# Reading a nanobody interface, one mutation at a time

The starting design is a 119-residue nanobody (VHH) that sits with its CDR2 and CDR3 loops against a largely helical face of its target, a bacterial XRE family transcriptional regulator.

Target: MATKTKQQTWLKHQRLRKGLTQKDVASKANIARTTYASIEQGERNASVPTAKAIADVLDFDWTLFFDDQVRDSSSGKNTA

Starting design: ELQLVESGGGLVQAGGSLTVSCAASGDISSLESMGWSRQAPGKERELVATIFRNGTIYYADTVKGRFTISRDNAKNTLYLQMNSLKPEDTAMYYCAALDGRNSKTFTHWGQGTQVTVSG

This is the structural model for those sequences.
């Protein structure tokens, strides 16, 4: 079930920092492209194993996925 | 500590062009990314454009095709060329930088420069 949440622009920027497409990340993390896309759009939460796989591909600390992301006025500042 | 200072804001007619600049107090060539965000009155801050260390560029859909981000590492300066300006582009424009990959947000921010588009 897809639940609309705030777009994960910070994750998109991690991917762009590495010069990779969504397909590239999904392939390297061994997950479906649609799964990765849903996570990046904020429609789906990453499980811990999936977060670790993505973070490994993109070379960042997987715990960023679980940084305190309570809904508040600051959530739109994730990448800017 | 890296300092960022914006300049070049002002009043411009709709359809016009304006370039804003961001002078950094230190070397920008090693930063993970630099970018521009903007905040209009009563609205949340919005990411406008980012340039990454590897040269990849991101633009928000609302500015794509009209704005151009660039940097001059020798001058430690970031630029945003804004063409075809609309009243909706009116905002305080902030320069920002990310110095490490383990942050969701830019780690350094300027004070901002006001851009006002009339018409």
């Amino acid at each position: 079930m897809a639940t609309k949440t705030k777009q994960q622009t910070w994750l998109k920027h991690q991917r762009l920092r590495k010069g990779l497409t969504q397909k590239d990340v999904a392939s390297k993390a061994n997950i479906a492209r649609t799964t990765y896309a849903s996570i990046e759009q904020g429609e789906r939460n990453a499980s811990v194993p999936t977060a670790k796989a993505i973070a490994d591909v993109l070379d960042f600390d997987w715990t960023l996925f679980f940084d305190d992301q309570v809904r508040d006025s600051s959530s739109g500042k994730n990448t800017a | 500590e890296l300092q960022l200072v914006e300049s070049g804001g002002g009043l411009v007619q709709a359809g016009g062009s304006l370039t804003v600049s961001c002078a950094a107090s230190g070397d920008i060539s090693s930063l993970e990314s630099m970018g521009w965000s903007r905040q209009a009155p009563g609205k949340e801050r919005e990411l406008v454009a980012t340039i990454f260390r590897n040269g990849t560029i991101y633009y928000a859909d609302t500015v794509k095709g009209r704005f151009t981000i660039s940097r001059d590492n020798a001058k430690n300066t970031l630029y945003l060329q804004m063409n075809s300006l609309k009243p909706e582009d009116t905002a305080m424009y902030y320069c920002a930088a990310l110095d490490g990959r383990n942050s969701k947000t830019f780690t350094h921010w300027g004070q901002g420069t006001q851009v006002t588009v009339s018409g």

Numbering is sequential along each chain and follows no antibody scheme. Binder residues L47, T50, F52, N54, T56 and Y58 cover a patch made of target K12, H13, L16 and R17. In CDR3, R101, N102 and K104 reach target W10, Q14, R17 and the stretch from D59 to Q69. All structures and binding effects here are computed, and none has been tested by experiment.

The starting design is the first working design, and a mutation is carried forward only if it improves the prediction.

## 1. N102→V

Binder N102, in CDR3, hydrogen-bonds to the backbone of target D61. What happens with valine in its place?

Prediction: Predicted affinity is far lower. The model cannot place this design reliably, but valine has no polar side-chain group, so loss of the hydrogen bond is a likely cause.

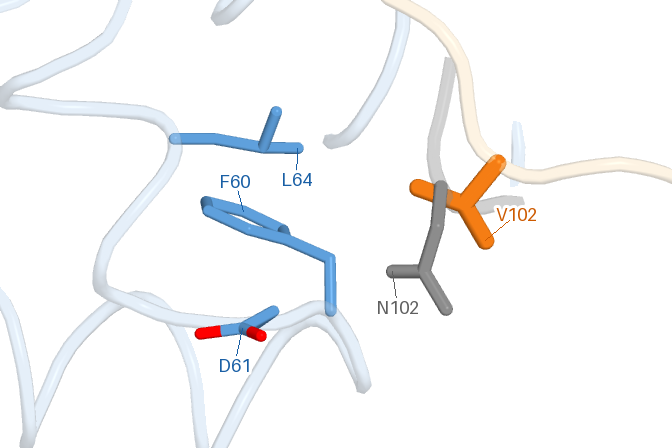
N102→V near target F60, D61 and L64, with the old side chain in gray, the new one in orange and target residues in blue. Throughout, dashed lines are the polar contacts of just the one model drawn; some don't hold up in repeat predictions, and the text doesn't count them.

## 2. T50→H

Binder T50, in CDR2, rests against target H13. How does histidine compare?

Prediction: This design comes out behind. Its docking is uncertain, so crowding of H13 by the larger ring is only a possibility.

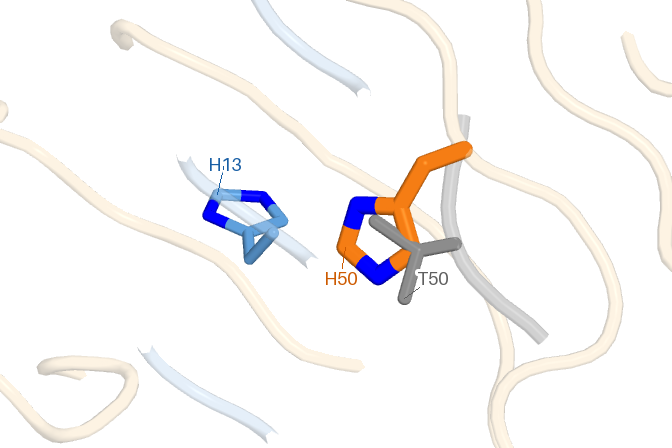
T50→H beside target H13.

## 3. N102→S

How does serine fare in place of binder N102, the hydrogen-bond partner of the target D61 backbone?

Prediction: Predicted affinity is lower, and no dependable binding arrangement emerges. Serine is polar but shorter than asparagine, and may not reach the same backbone.

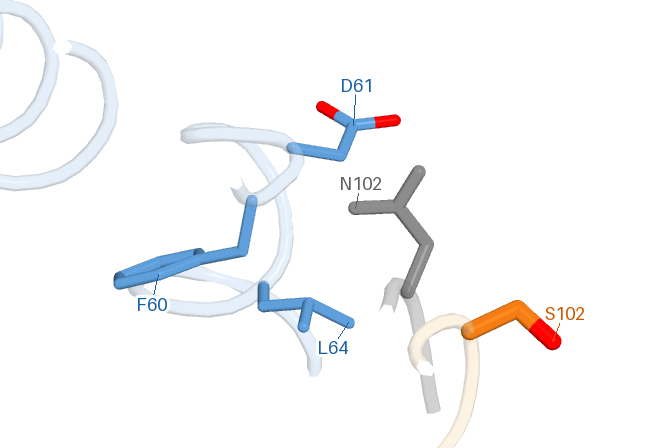
N102→S with target F60, D61 and L64.

## 4. N54→P

Binder N54, in CDR2, hydrogen-bonds to the backbone of target R17. What does proline do here?

Prediction: The design falls behind, and its position on the target is unresolved. Proline cannot donate a hydrogen bond and may also distort the loop.

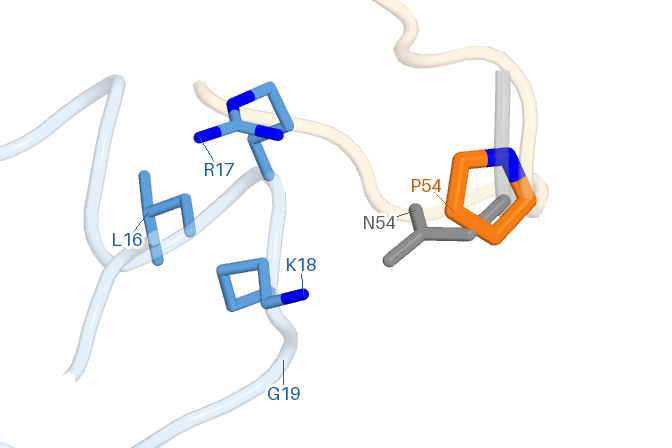
N54→P, laid onto the earlier design's pose, near target L16, R17, K18 and G19.

## 5. R101→P

Binder R101, in CDR3, forms a salt bridge with target D59 and hydrogen-bonds to that residue's backbone, while its own backbone bonds to target Q14. It also lies against target R17, another positive charge. What follows from a change to proline?

Prediction: Predicted affinity is higher, and this becomes the working design. P101 keeps the Q14 bond and the R17 contact but gives up D59. Elsewhere, binder E32 gains a salt bridge with R17, and binder N54 gains a hydrogen bond to the target L16 backbone. A compact, neutral ring may relieve repulsion while steadying the loop, outweighing the lost salt bridge.

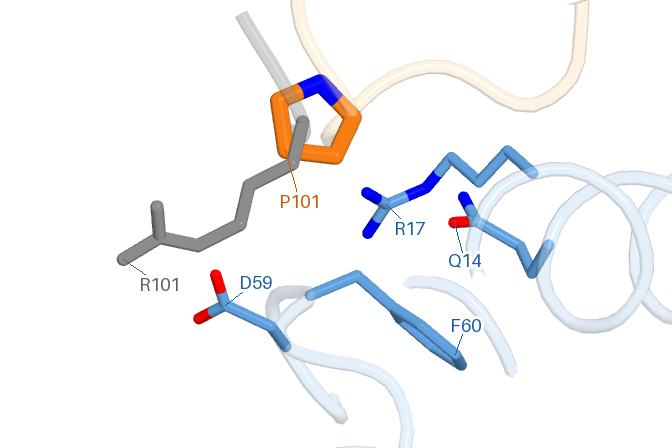
R101→P among target Q14, R17, D59 and F60.

## 6. Y58→D

In the working design, Y58 of CDR2 lies against target K12, H13 and L16. What is the effect of trading its ring for aspartate?

Prediction: The design comes out ahead, so D58 joins P101 in the working design. The binder shifts, and D58 forms a salt bridge with K12 and a hydrogen bond to H13 while still touching L16. A short acid appears to suit these polar neighbors better than aromatic packing does.

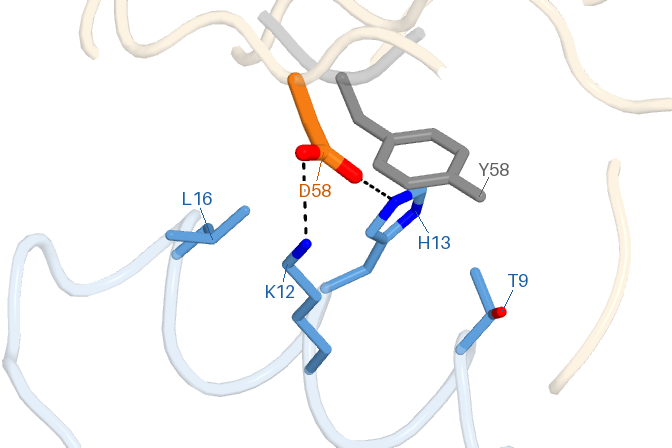
Y58→D with target T9, K12, H13 and L16.

## 7. T50→H

Binder T50 still touches target H13. How does histidine fare with P101 and D58 in place?

Prediction: Predicted affinity is again lower. H50 contacts H13, but the binder moves, suggesting that the ring needs more room than threonine.

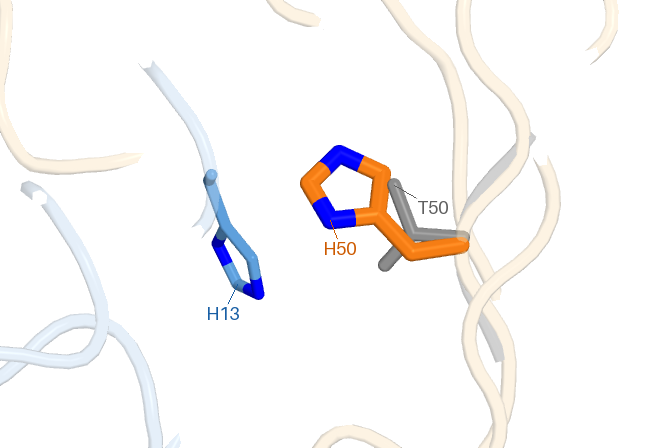
T50→H beside target H13, with the old binder laid onto the new pose.

## 8. D58→R

Binder D58 pairs with target K12, bonds to H13 and touches L16. What happens when arginine reverses its charge?

Prediction: The design comes out far behind and has no reliable placement. A positive side chain beside K12 probably replaces attraction with repulsion.

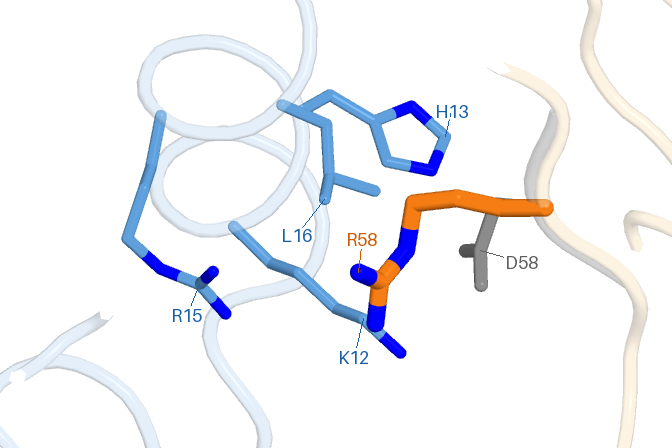
D58→R, laid onto the earlier design's pose, near target K12, H13, R15 and L16.

## 9. F52→T

Binder F52, in CDR2, nestles against target H13, L16 and R17. How does the smaller threonine compare?

Prediction: Predicted affinity is much lower. The model settles on no clear complex, but threonine is probably too small to cover the surface that the ring spans.

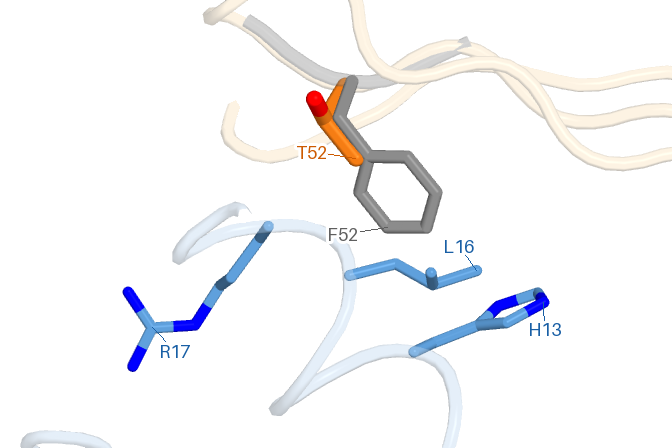
F52→T, overlaid on the earlier design's pose, with target H13, L16 and R17.

## 10. F52→Y

What if binder F52, whose ring meets target H13, L16 and R17, gains a hydroxyl by becoming tyrosine?

Prediction: This design lands far behind. Y52 touches all three residues and even adds a hydrogen bond to H13, so the contacts do not explain the loss. One possibility is that burying the hydroxyl costs more than the bond returns.

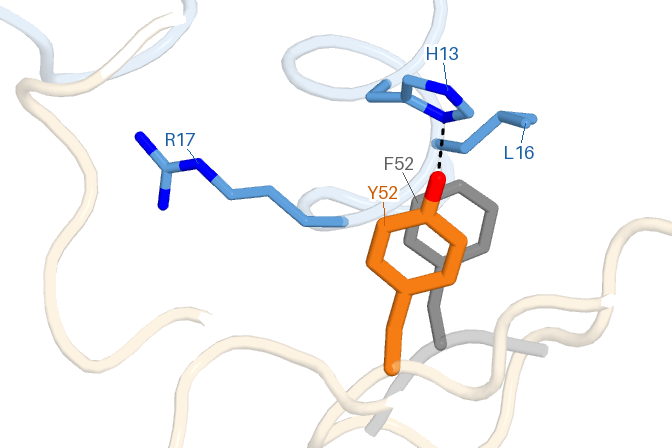
F52→Y against target H13, L16 and R17.

## 11. T56→V

Binder T56, in CDR2, touches target L16. What does the similarly shaped valine do?

Prediction: Predicted affinity is higher, and the working design now carries V56, D58 and P101. The contact is still with L16. Replacing a hydroxyl with a methyl group likely gives leucine a better hydrophobic partner.

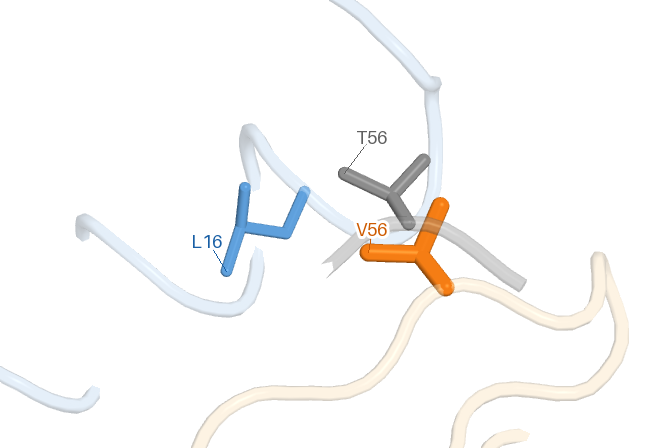
T56→V beside target L16.

## 12. S103→G

Binder S103, in CDR3, only grazes target Q14 and L64. What happens when glycine removes its side chain?

Prediction: The design comes out far behind, with no trustworthy docking. Such light contacts do not account for so large a drop. Glycine may loosen the loop that positions the neighboring residues.

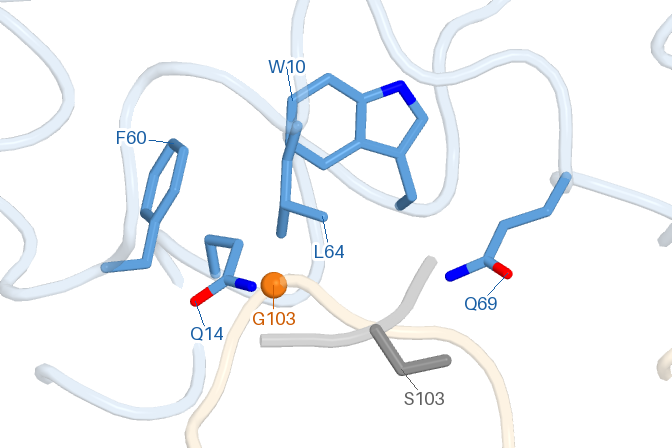
S103→G, laid onto the earlier design's pose, near target W10, Q14, F60, L64 and Q69.

## 13. D58→E

Binder D58 engages target K12, H13 and L16. How does glutamate, with the same charge and one more carbon, compare?

Prediction: Predicted affinity is lower. E58 keeps the K12 salt bridge and the L16 contact, but the H13 hydrogen bond disappears and the binder shifts. Length seems to matter along with charge.

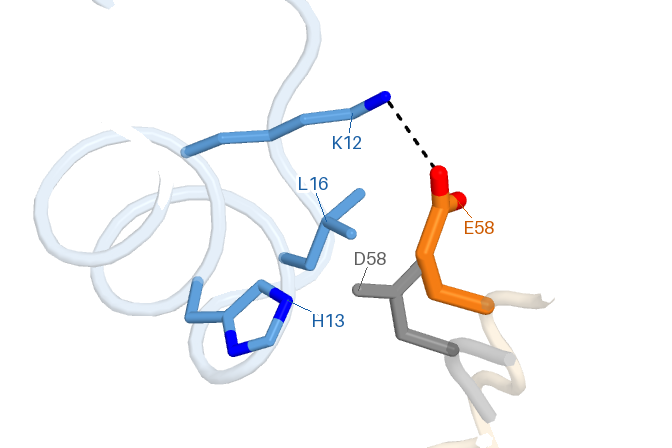
D58→E with target K12, H13 and L16.

## 14. N54→S

Binder N54 now bonds to the backbones of target L16 and R17 and leans on R17. What changes with serine?

Prediction: The design falls behind. S54 makes no lasting contact with the target, probably because it is too short to stand in for the amide.

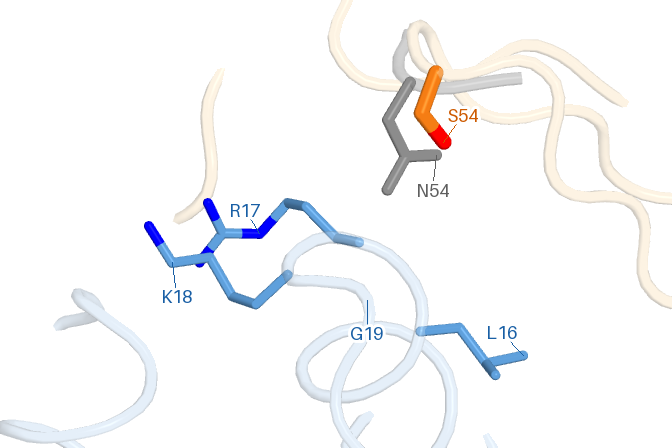
N54→S near target L16, R17, K18 and G19.

## 15. K104→R

Binder K104, in CDR3, lies along target W10 and L64 and hydrogen-bonds to the backbones of L64 and D67. How does arginine fare?

Prediction: Predicted affinity is about the same, and the working design keeps lysine. R104 retains only the W10 contact, and binder N54 no longer leans on target R17. The contacts do not explain why these losses are tolerated, though both side chains are long and positive.

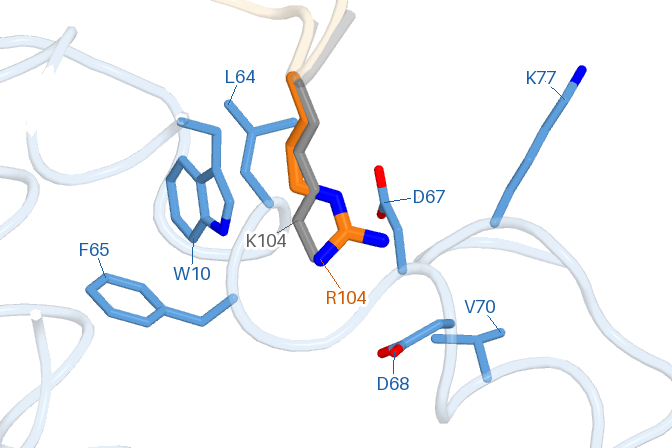
K104→R with target residues including W10, L64, F65 and D67.

## 16. K104→Y

What happens if tyrosine replaces binder K104 beside target W10, L64 and D67?

Prediction: This design finishes far behind. The binder shifts, and Y104 meets target Q14, F60 and L64 without lysine's backbone bonds. Binder P101 loses its hold on Q14 and R17, and binder N54 loses its packing against R17. The rigid ring may push CDR3 out of place.

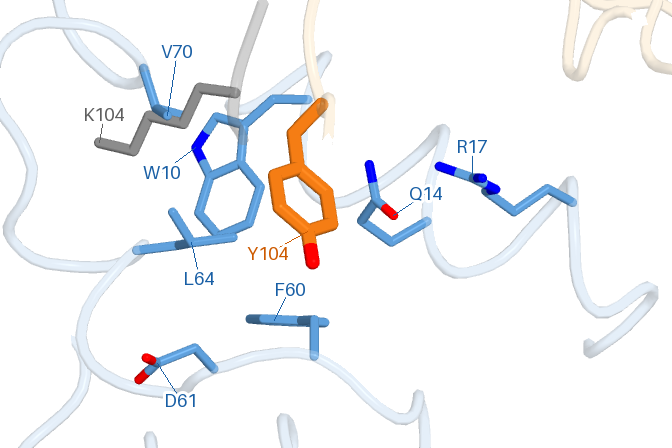
K104→Y with target residues including W10, Q14, R17, F60 and L64.

## 17. N102→W

Binder N102 still bonds to the target D61 backbone. What does tryptophan do in this spot?

Prediction: Predicted affinity is lower. W102 merely brushes target L64, and binder N54 stops resting against target R17. The added bulk apparently fails to compensate for the missing hydrogen bond.

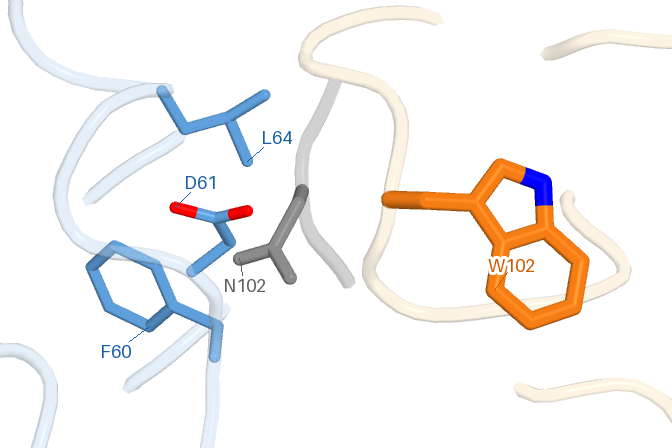
N102→W near target F60, D61 and L64.

## 18. P101→D

Binder P101 touches target R17 and bonds through its backbone to target Q14. How does aspartate compare?

Prediction: The design comes out far behind. The binder moves, and D101 holds no stable contact with the target. Although an acid could in principle pair with R17, it may be repelled by target D59, or the loop may depend on proline's rigidity.

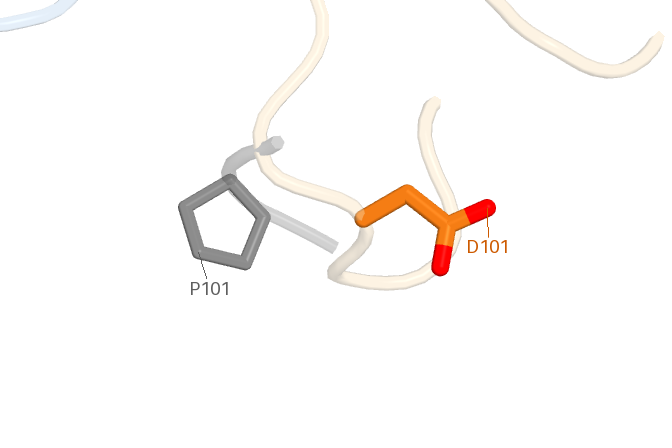
P101→D, with the old binder laid onto the new pose and no target residue close enough to be drawn.

## What the predictions favor

The best of the series is design 11, which combines R101→P, Y58→D and T56→V. Its predicted affinity is far higher than that of the starting design, and its interface is modeled with confidence.

Final design: ELQLVESGGGLVQAGGSLTVSCAASGDISSLESMGWSRQAPGKERELVATIFRNGVIDYADTVKGRFTISRDNAKNTLYLQMNSLKPEDTAMYYCAALDGPNSKTFTHWGQGTQVTVSG

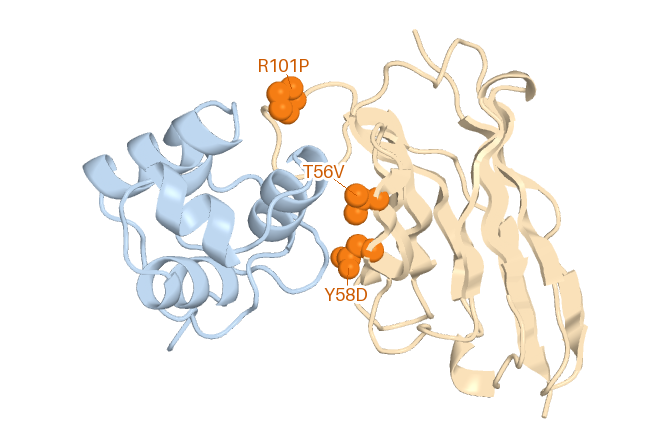
The whole final complex, with the target in pale blue, the binder in pale orange and side chains that differ from the start as orange spheres.

Along the target helix bearing K12, H13, L16 and R17, the predictions favor a closely fitted CDR2. That means phenylalanine at binder position 52, hydrophobic valine at 56 against L16, and threonine over histidine at 50. At 58, aspartate reaches both K12 and H13, while asparagine at 54 bonds to the target backbone.

In CDR3, they favor neutral, rigid proline at 101, beside a target R17 that pairs with binder E32. They also prefer asparagine at 102 for the target D61 backbone, serine over glycine at 103, and a long, positive side chain at 104 against target W10.

The changes to avoid most, judged by predicted affinity, are a positive charge at binder position 58, an acid at 101, valine at 102, glycine at 103, tyrosine at 104, and either shrinking F52 or adding a hydroxyl to it. Overall, the predictions favor side chains that match this target in length and shape as well as chemistry, and that keep the hydrogen bonds from N54 and N102 to its backbone.